# Designing an antibody Fv against an HTH cro/C1-type domain-containing protein from Morganellaceae

Target sequence: MQLSGIYGCSTKPEHVHRHAIPNVKLIRKNFGMKQSEFAEMVGVSIRLVQSWEQNQRIPSGVALKMLFLIEKNPNIVDTLRSI

Starting Fv, with each chain numbered sequentially: VH: DVQLQESGPSLVKPSQTLSLTCSVTGDSIALIFRSWIRKFPGNRLEYMGYVDEDDDTYYNPSLKSRISITRDTSKNQYYLDLNSVTTEDTATYYCANGMYVYWGQGTLVTVSA VL: DIVLTQSPATLSVTPGNSVSLSCRASQSIGMWLHWYQQKSHESPRLLIKFGNSLESGIPSRFSGSGSGTDFTLSINSVETEDFGMYFCQQTLVEYNTFGGGTKLEIK

In silico complex, binder last:
């Protein structure tokens, strides 16, 4: 039950998770957003979005949790864009 | 207003290459995914693939050996080339943007001897 | 491939009555399902995104429900402009697929 993409695990000491890393590019394509618009919605820099999509960095921390929330309930995107 | 318009031949012979152009106005193609979708007789829709802002592509596996999607950002156009067509490639071809909110009018391409 | 099965293939209705159209996925797709309308001689028009979110500019008589494998498009009090084809689409994976369509026609 996952979007296509890179599969990985969180290695934080308090939280060990075995689940796929969200496919950022596919999520953004689903919303029809430019990288700049997606970055603004998630609350990160455009360079970070670019690095995720180029597989130069793996989403982590609060951003990863946000991406999982979006994956589980894509309808929150309208709320996210309004705040 | 964003508008997409397909252009190209309406008749192609078997074994030839089907080549279509999507002309875009009201939005730059340089910054977002651009897709091709076709509708066969009998109303079956098929996603063909996309080209993204980095010129990376995704192609439907059933078409991967025959399809090419490219773009020219200076003309704000993107293109579909489908090689070695057969009569089974007869369809209405659409260009569309990311979330498929904007679709072209569609162009019917008939493949027949 | 994720197969989407739409039923019925054709639905005849008298304007003013309500209808429901079904889309079933061969595996769970969460909420990554969208509904389109295509009238004769027109391009597809997005109606419902992500299972249940009404697209801007679409009349409120349209609604979507379901998640996972079973999805429903409902049209409350069908109007004459609603006749045409309806398609579902999944976008869970890069290889998007569409349902076979339901033709909504006047009874």
């Amino acid at each position: 039950m996952q979007l296509s993409g890179i599969y990985g695990c969180s290695t934080k000491p308090e939280h060990v998770h075995r689940h796929a890393i969200p496919n950022v590019k596919l999520i953004r394509k689903n919303f029809g957003m430019k990288q700049s618009e997606f970055a603004e919605m998630v609350g990160v820099s455009i360079r970070l979005v670019q690095s995720w999509e180029q597989n130069q960095r793996i989403p982590s921390g609060v951003a990863l949790k946000m991406l999982f929330l979006i994956e589980k309930n894509p309808n929150i995107v309208d709320t996210l864009r309004s705040i | 207003d964003v508008q997409l318009q397909e252009s190209g031949p309406s008749l192609v012979k078997p074994s030839q290459t089907l080549s279509l152009t999507c002309s875009v106005t009201g939005d730059s193609i340089a910054l977002i995914f651009r897709s091709w979708i076709r509708k066969f007789p009998g109303n079956r829709l098929e996603y063909m693939g996309y080209v993204d802002e980095d010129d990376d592509t995704y192609y439907n596996p059933s078409l991967k050996s025959r399809i090419s999607i490219t773009r020219d950002t200076s003309k704000n156009q993107y293109y579909l080339d489908l090689n070695s067509v057969t009569t089974e490639d007869t369809a209405t071809y659409y260009c569309a943007n990311g979330m498929y909110v904007y679709w072209g009018q569609g162009t019917l391409v008939t493949v027949s001897a | 491939d994720i197969v989407l099965t739409q039923s019925p293939a054709t639905l005849s209705v008298t304007p003013g009555n309500s209808v429901s159209l079904s889309c079933r996925a061969s595996q769970s797709i969460g909420m990554w399902l969208h509904w389109y309308q295509q009238k004769s001689h027109e391009s597809p028009r997005l109606l419902i995104k992500f299972g249940n979110s009404l697209e801007s500019g679409i009349p409120s008589r349209f609604s979507g429900s379901g998640s996972g494998t079973d999805f429903t498009l409902s049209i409350n009090s069908v109007e004459t402009e609603d006749f045409g084809m309806y398609f579902c689409q999944q976008t869970l994976v890069e290889y998007n697929t569409f349902g076979g369509g339901t033709k909504l026609e006047i009874k």

Every structure and outcome here is computed, and nothing said about binding has been measured.

## Step 1

Combining H:I32S, H:F33Y, H:Y50E and L:V93Y puts the design behind the starting baseline in the prediction. (H: and L: mark the binder's heavy and light chains; target residues have no prefix.) H:Y33 gains a hydrogen bond to the K25 backbone, H:E50 forms a salt bridge with K29, and L:Y93 only grazes the target. Serine, however, gives up the contact H:I32 had with G32 and M33, which may outweigh the polar gains.

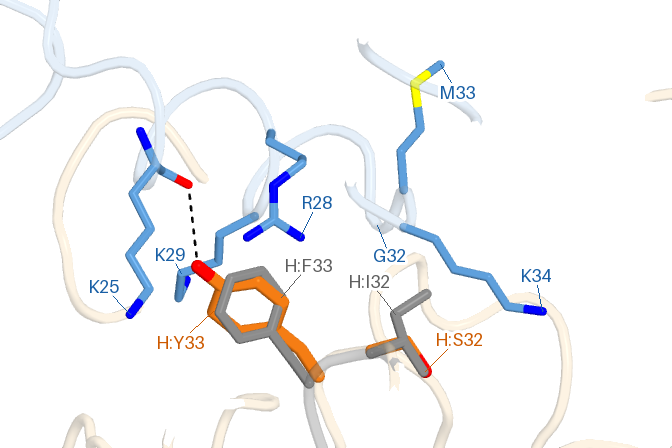
H:F33Y and H:I32S near K25, K29, G32 and M33, with old side chains gray, new ones orange and target residues blue. Only one of the repeated predictions is pictured each time, with dashes for its possible hydrogen bonds; the text goes by what most predictions agree on, which may be fewer bonds.

## Step 2

L:W32L, on its own, comes out behind in the prediction. This CDR-L1 tryptophan lies against L3, N30, F31, E71 and P74 and hydrogen-bonds to the E71 backbone. Leucine reaches only Y7. With neither a broad ring nor a side-chain donor, it seems unable to serve this patch.

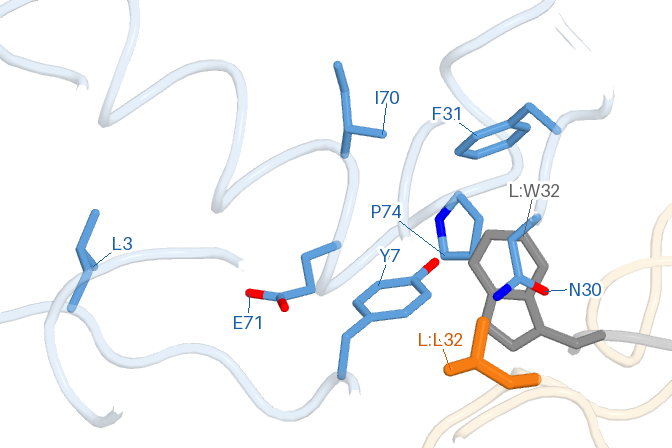
L:W32L with N30, F31, E71, P74 and Y7.

## Step 3

With H:F33N, H:Y100F, L:F50Y and L:N52G, the prediction falls behind the baseline. H:N33 keeps K29 but loses K25, while H:F100, like the tyrosine, makes no lasting contact. In CDR-L2, both substituted positions lose their hydrogen bonds to N75, and L:T91 loses one to N30. The binder also shifts on the target, so the cause is hard to localize.

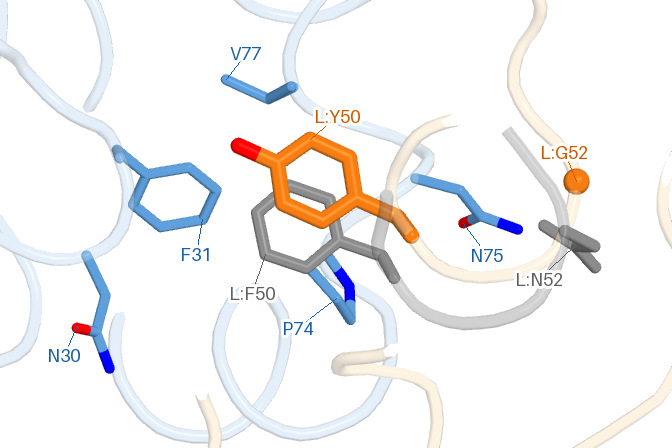
L:F50Y and L:N52G beside F31, P74, N75 and V77.

## Step 4

H:D52P, L:S53R, L:L92V and L:E94L together come out behind in the prediction. The binder moves, CDR-L3 forms backbone hydrogen bonds with S4 and I6, and L:R53 pairs with D78. In exchange, the salt bridge from H:D52 to K25 and the hydrogen bond from L:S53 to N75 disappear, perhaps a poor trade.

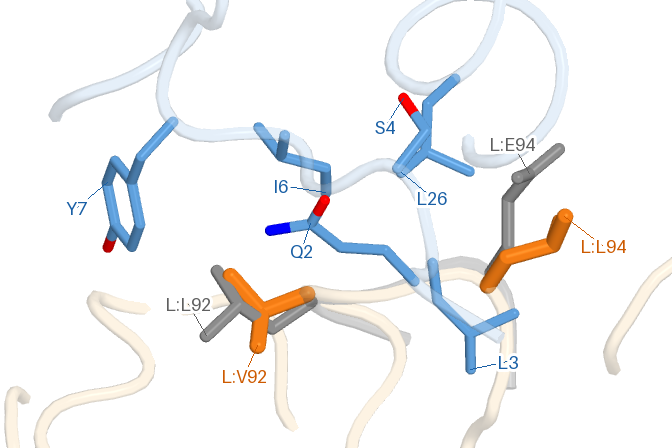
L:L92V and L:E94L near S4, I6, Y7 and L26.

## Step 5

The single substitution H:G98S comes out ahead in the prediction and becomes the baseline. Glycine at this CDR-H3 position only brushes K29, and serine brushes G32 as well, too little to explain the gain. Later models show the serine hydrogen-bonding to the K29 backbone, a possible contribution.

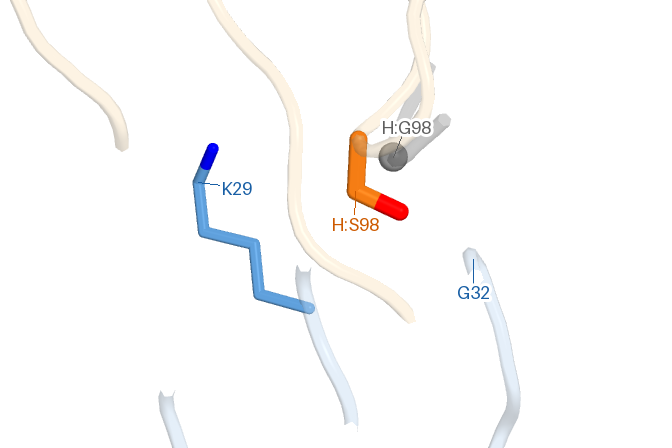
H:G98S beside K29 and G32.

## Step 6

L:G30L, L:M31L and L:T91V move the design ahead in the prediction, and all are carried forward. Where glycine merely skimmed Y7, L:L30 rests against E71, and L:L31 adds N73 to the methionine's contact with P74. L:V91 exchanges a side-chain hydrogen bond to N30 for nonpolar contact, keeping its backbone bond. Broader packing plausibly helps, though no substitution is isolated.

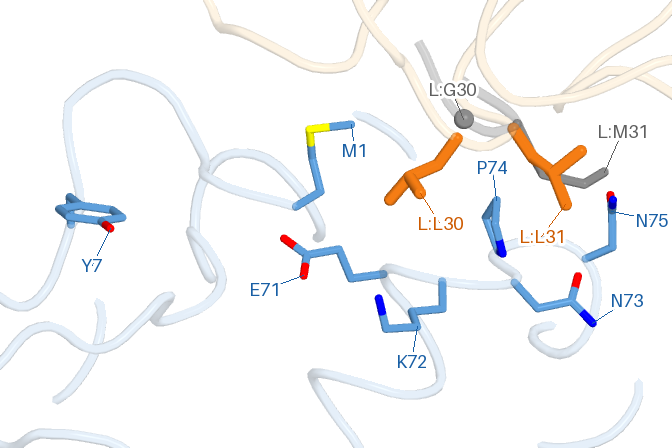
L:G30L and L:M31L along E71, N73 and P74.

## Step 7

The set H:F33A, H:E53D, H:D54N and H:M99T comes out ahead in the prediction, giving a new baseline. H:D53 keeps the salt bridge to R28 but no longer sits close to the target's own E53, which may relieve repulsion. H:A33 retains only K29, H:T99 retains only F31, and position H:54 still has no stable contact. The gain belongs to the group, but a ring at H:33 is evidently dispensable here.

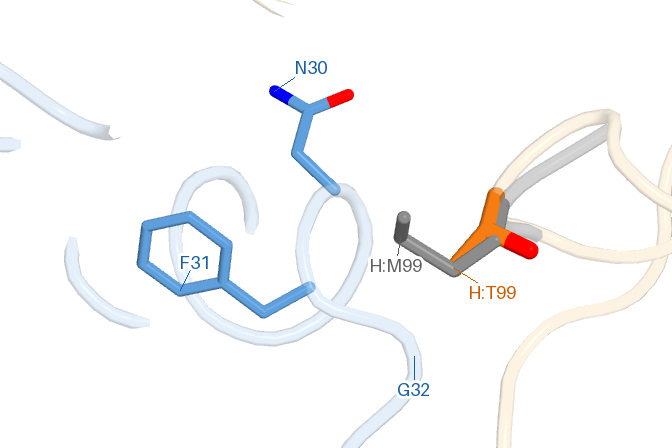
H:M99T near N30, F31 and G32.

## Step 8

H:D56N, L:L30G and L:F50I leave the design behind the baseline in the prediction. Neutral asparagine cannot keep the salt bridge to K25, and glycine surrenders the contact with E71. L:I50 still meets F31 and P74 but loses the backbone hydrogen bond to N75. Any of these losses could contribute.

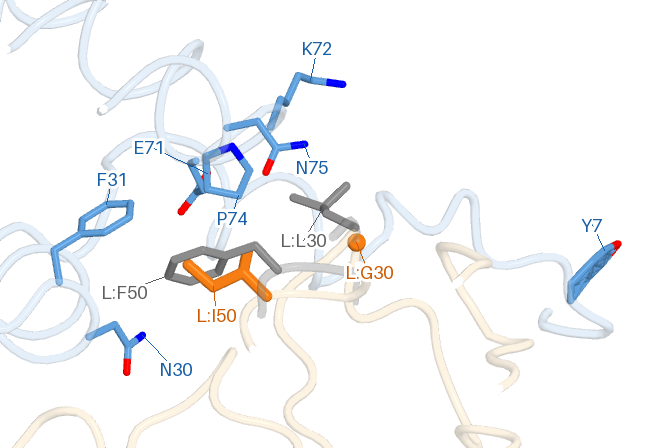
L:F50I and L:L30G with F31, E71, P74 and N75.

## Step 9

After H:D53Y, L:W32F, L:S53F and L:L92I, the design comes out far behind in the prediction. H:Y53 trades the R28 salt bridge for contact with Q35, although H:D52 picks up R28. L:F32 loses I27, N30, F31 and the hydrogen bond to E71, while L:F53 touches N75 without bonding to it. L:I92 gains a backbone bond to S4. Weakening several anchors at once probably explains the size of the drop.

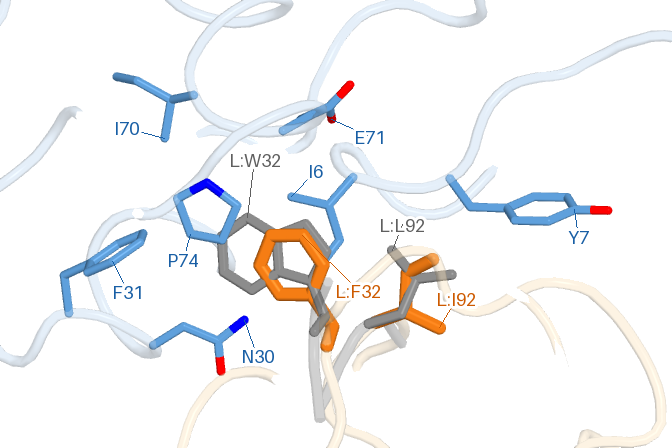
L:W32F and L:L92I with I6, N30, F31, E71 and P74.

## Step 10

The prediction puts H:S35A, H:Y50F and L:L31I behind the baseline. H:F50 still lies against K29, but H:A35 loses the serine's faint touch there, and the lysine's hydrogen bond passes from H:Y100 to L:N96. L:I31 holds P74 but not N73, perhaps because it branches closer to the backbone than leucine. These modest changes single out no cause.

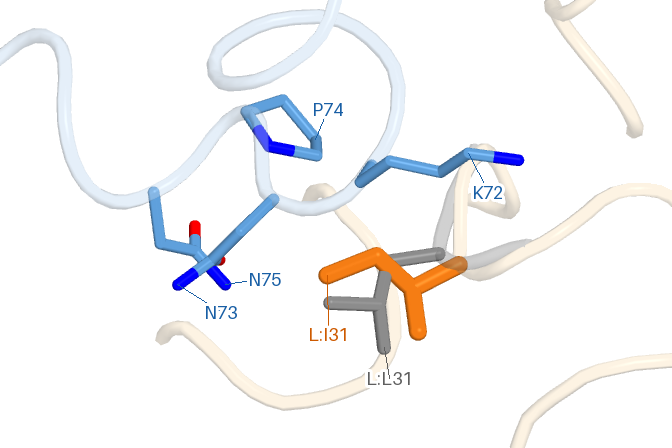
L:L31I beside N73 and P74.

## Step 11

L:S53T comes out about level in the prediction, so the baseline keeps its serine. Threonine makes the same hydrogen bond to N75, and its extra methyl group appears to matter little.

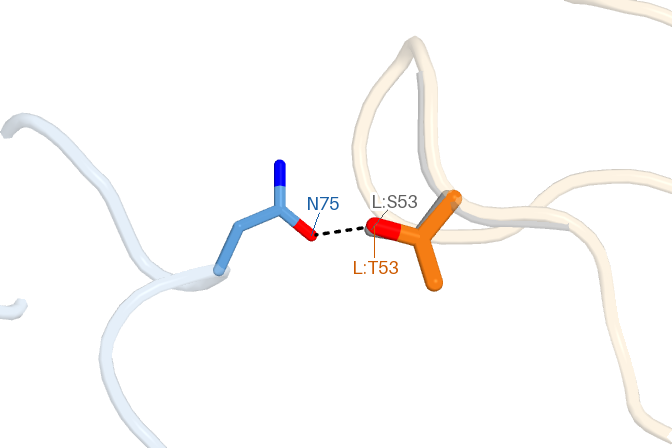
L:S53T next to N75.

## Step 12

With L:V91M the prediction is essentially unchanged, and valine stays. Methionine preserves both the packing against N30 and the backbone hydrogen bond to it. Elsewhere, H:S98 loses its bond to K29 and H:T99 leaves F31 without evident net cost, so neither contact looks indispensable.

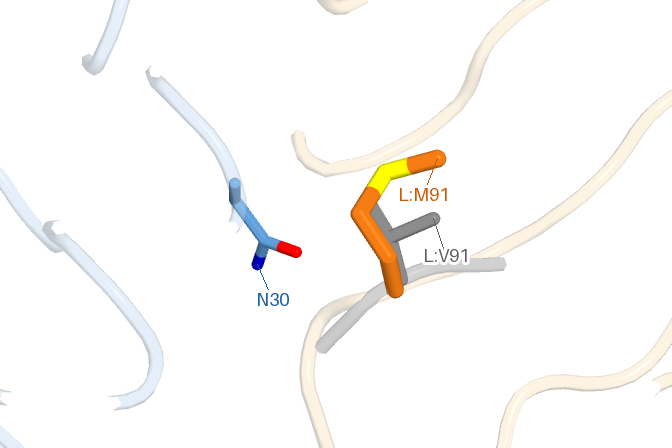
L:V91M next to N30.

## Step 13

H:Y50E, L:F50M and L:S53T come out behind the baseline in the prediction. Glutamate again forms a salt bridge with K29, the light-chain replacements keep their predecessors' contacts, and L:E94 leaves L26. Since L:S53T alone was neutral, suspicion falls on the loss of one or both aromatic rings, although the contacts do not settle it.

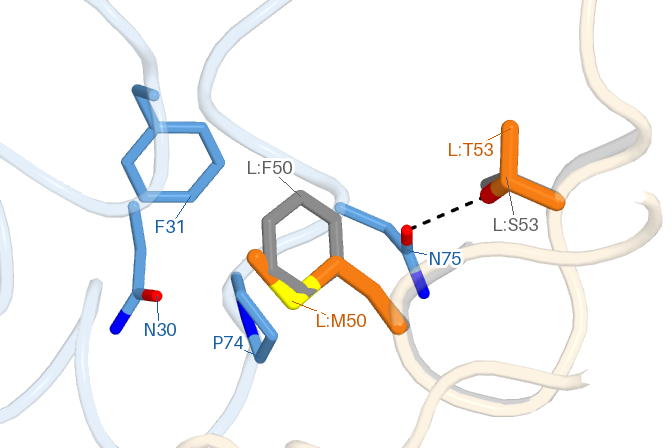
L:F50M and L:S53T with F31, P74 and N75.

## Step 14

L:L92I runs about even with the baseline in the prediction and is not kept. Leucine grazes L26, whereas isoleucine rests on I6. The neutral result suggests that this substitution was not what drove the drop in step 9.

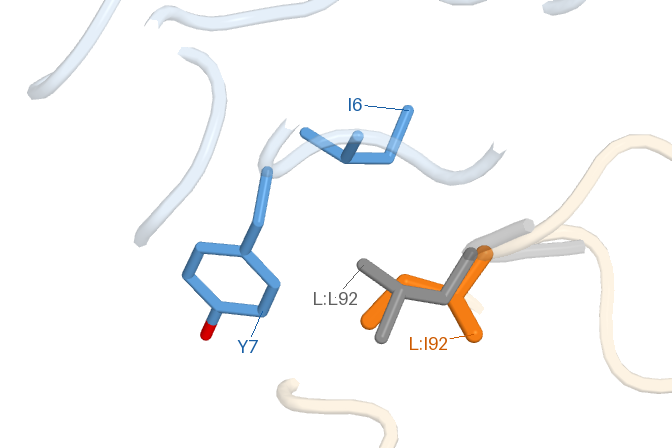
L:L92I near I6 and Y7.

## Step 15

With H:D52Y, L:W32Y and L:N52Q, the design lands behind in the prediction. H:Y52 touches K25 but cannot form a salt bridge, and L:Q52 loses the hydrogen bond to N75. L:Y32 bonds to the backbones of I70 and E71, yet gives up I27, N30 and F31. A donor on a smaller ring may not be enough to replace tryptophan.

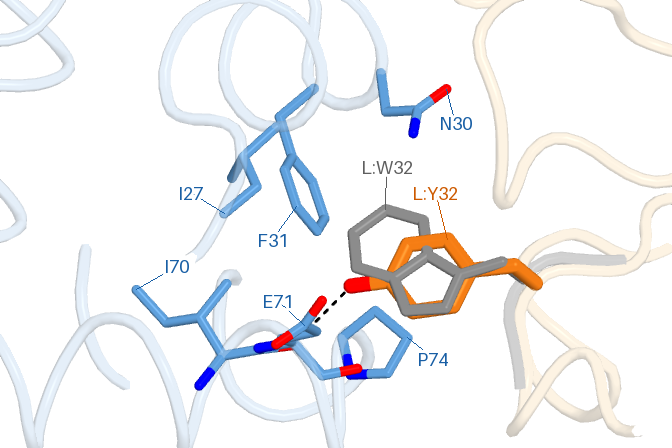
L:W32Y with I27, N30, F31, I70, E71 and P74.

## What the predictions favor

The best design is the baseline from step 7, which includes the substitutions of steps 5 and 6. It comes out far ahead of the start in the prediction, with a confidently modelled interface.

Final Fv: VH: DVQLQESGPSLVKPSQTLSLTCSVTGDSIALIARSWIRKFPGNRLEYMGYVDDNDDTYYNPSLKSRISITRDTSKNQYYLDLNSVTTEDTATYYCANSTYVYWGQGTLVTVSA VL: DIVLTQSPATLSVTPGNSVSLSCRASQSILLWLHWYQQKSHESPRLLIKFGNSLESGIPSRFSGSGSGTDFTLSINSVETEDFGMYFCQQVLVEYNTFGGGTKLEIK

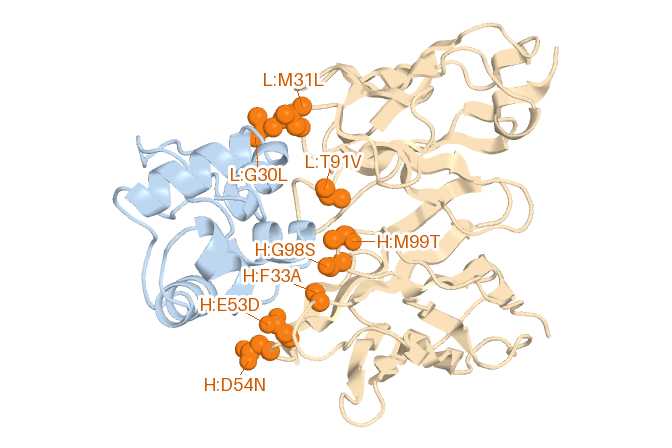
The final complex, with the target pale blue, the binder pale orange and side chains that differ from the start as orange spheres.

On the light chain, the predictions favor tryptophan at L:32, spanning I27, N30, F31, E71 and P74 while bonding to the E71 backbone. Every design with a smaller residue there falls behind, though only leucine was tested alone. Around it, they favor leucines at L:30 and L:31, phenylalanine at L:50, and short polar partners for N75: asparagine at L:52 and serine or threonine at L:53. Valine or methionine serves at L:91, and leucine or isoleucine at L:92.

On the heavy chain, they favor acids facing the basic helix, with H:D52 and H:D56 on K25 and H:D53 on R28. K29 is met by neutral residues (H:A33, H:Y50, H:S98 and H:Y100), and serine at H:98 is the only gain shown in isolation. H:I32 supplies a nonpolar contact with the G32–K34 loop.

The changes to avoid appear to be shrinking L:W32, removing the acids that face K25 and R28, and breaking the hydrogen bonds to N75, though the last two rest on grouped substitutions. Nor is a new salt bridge enough in itself: both designs that pair H:E50 with K29 come out behind in the prediction.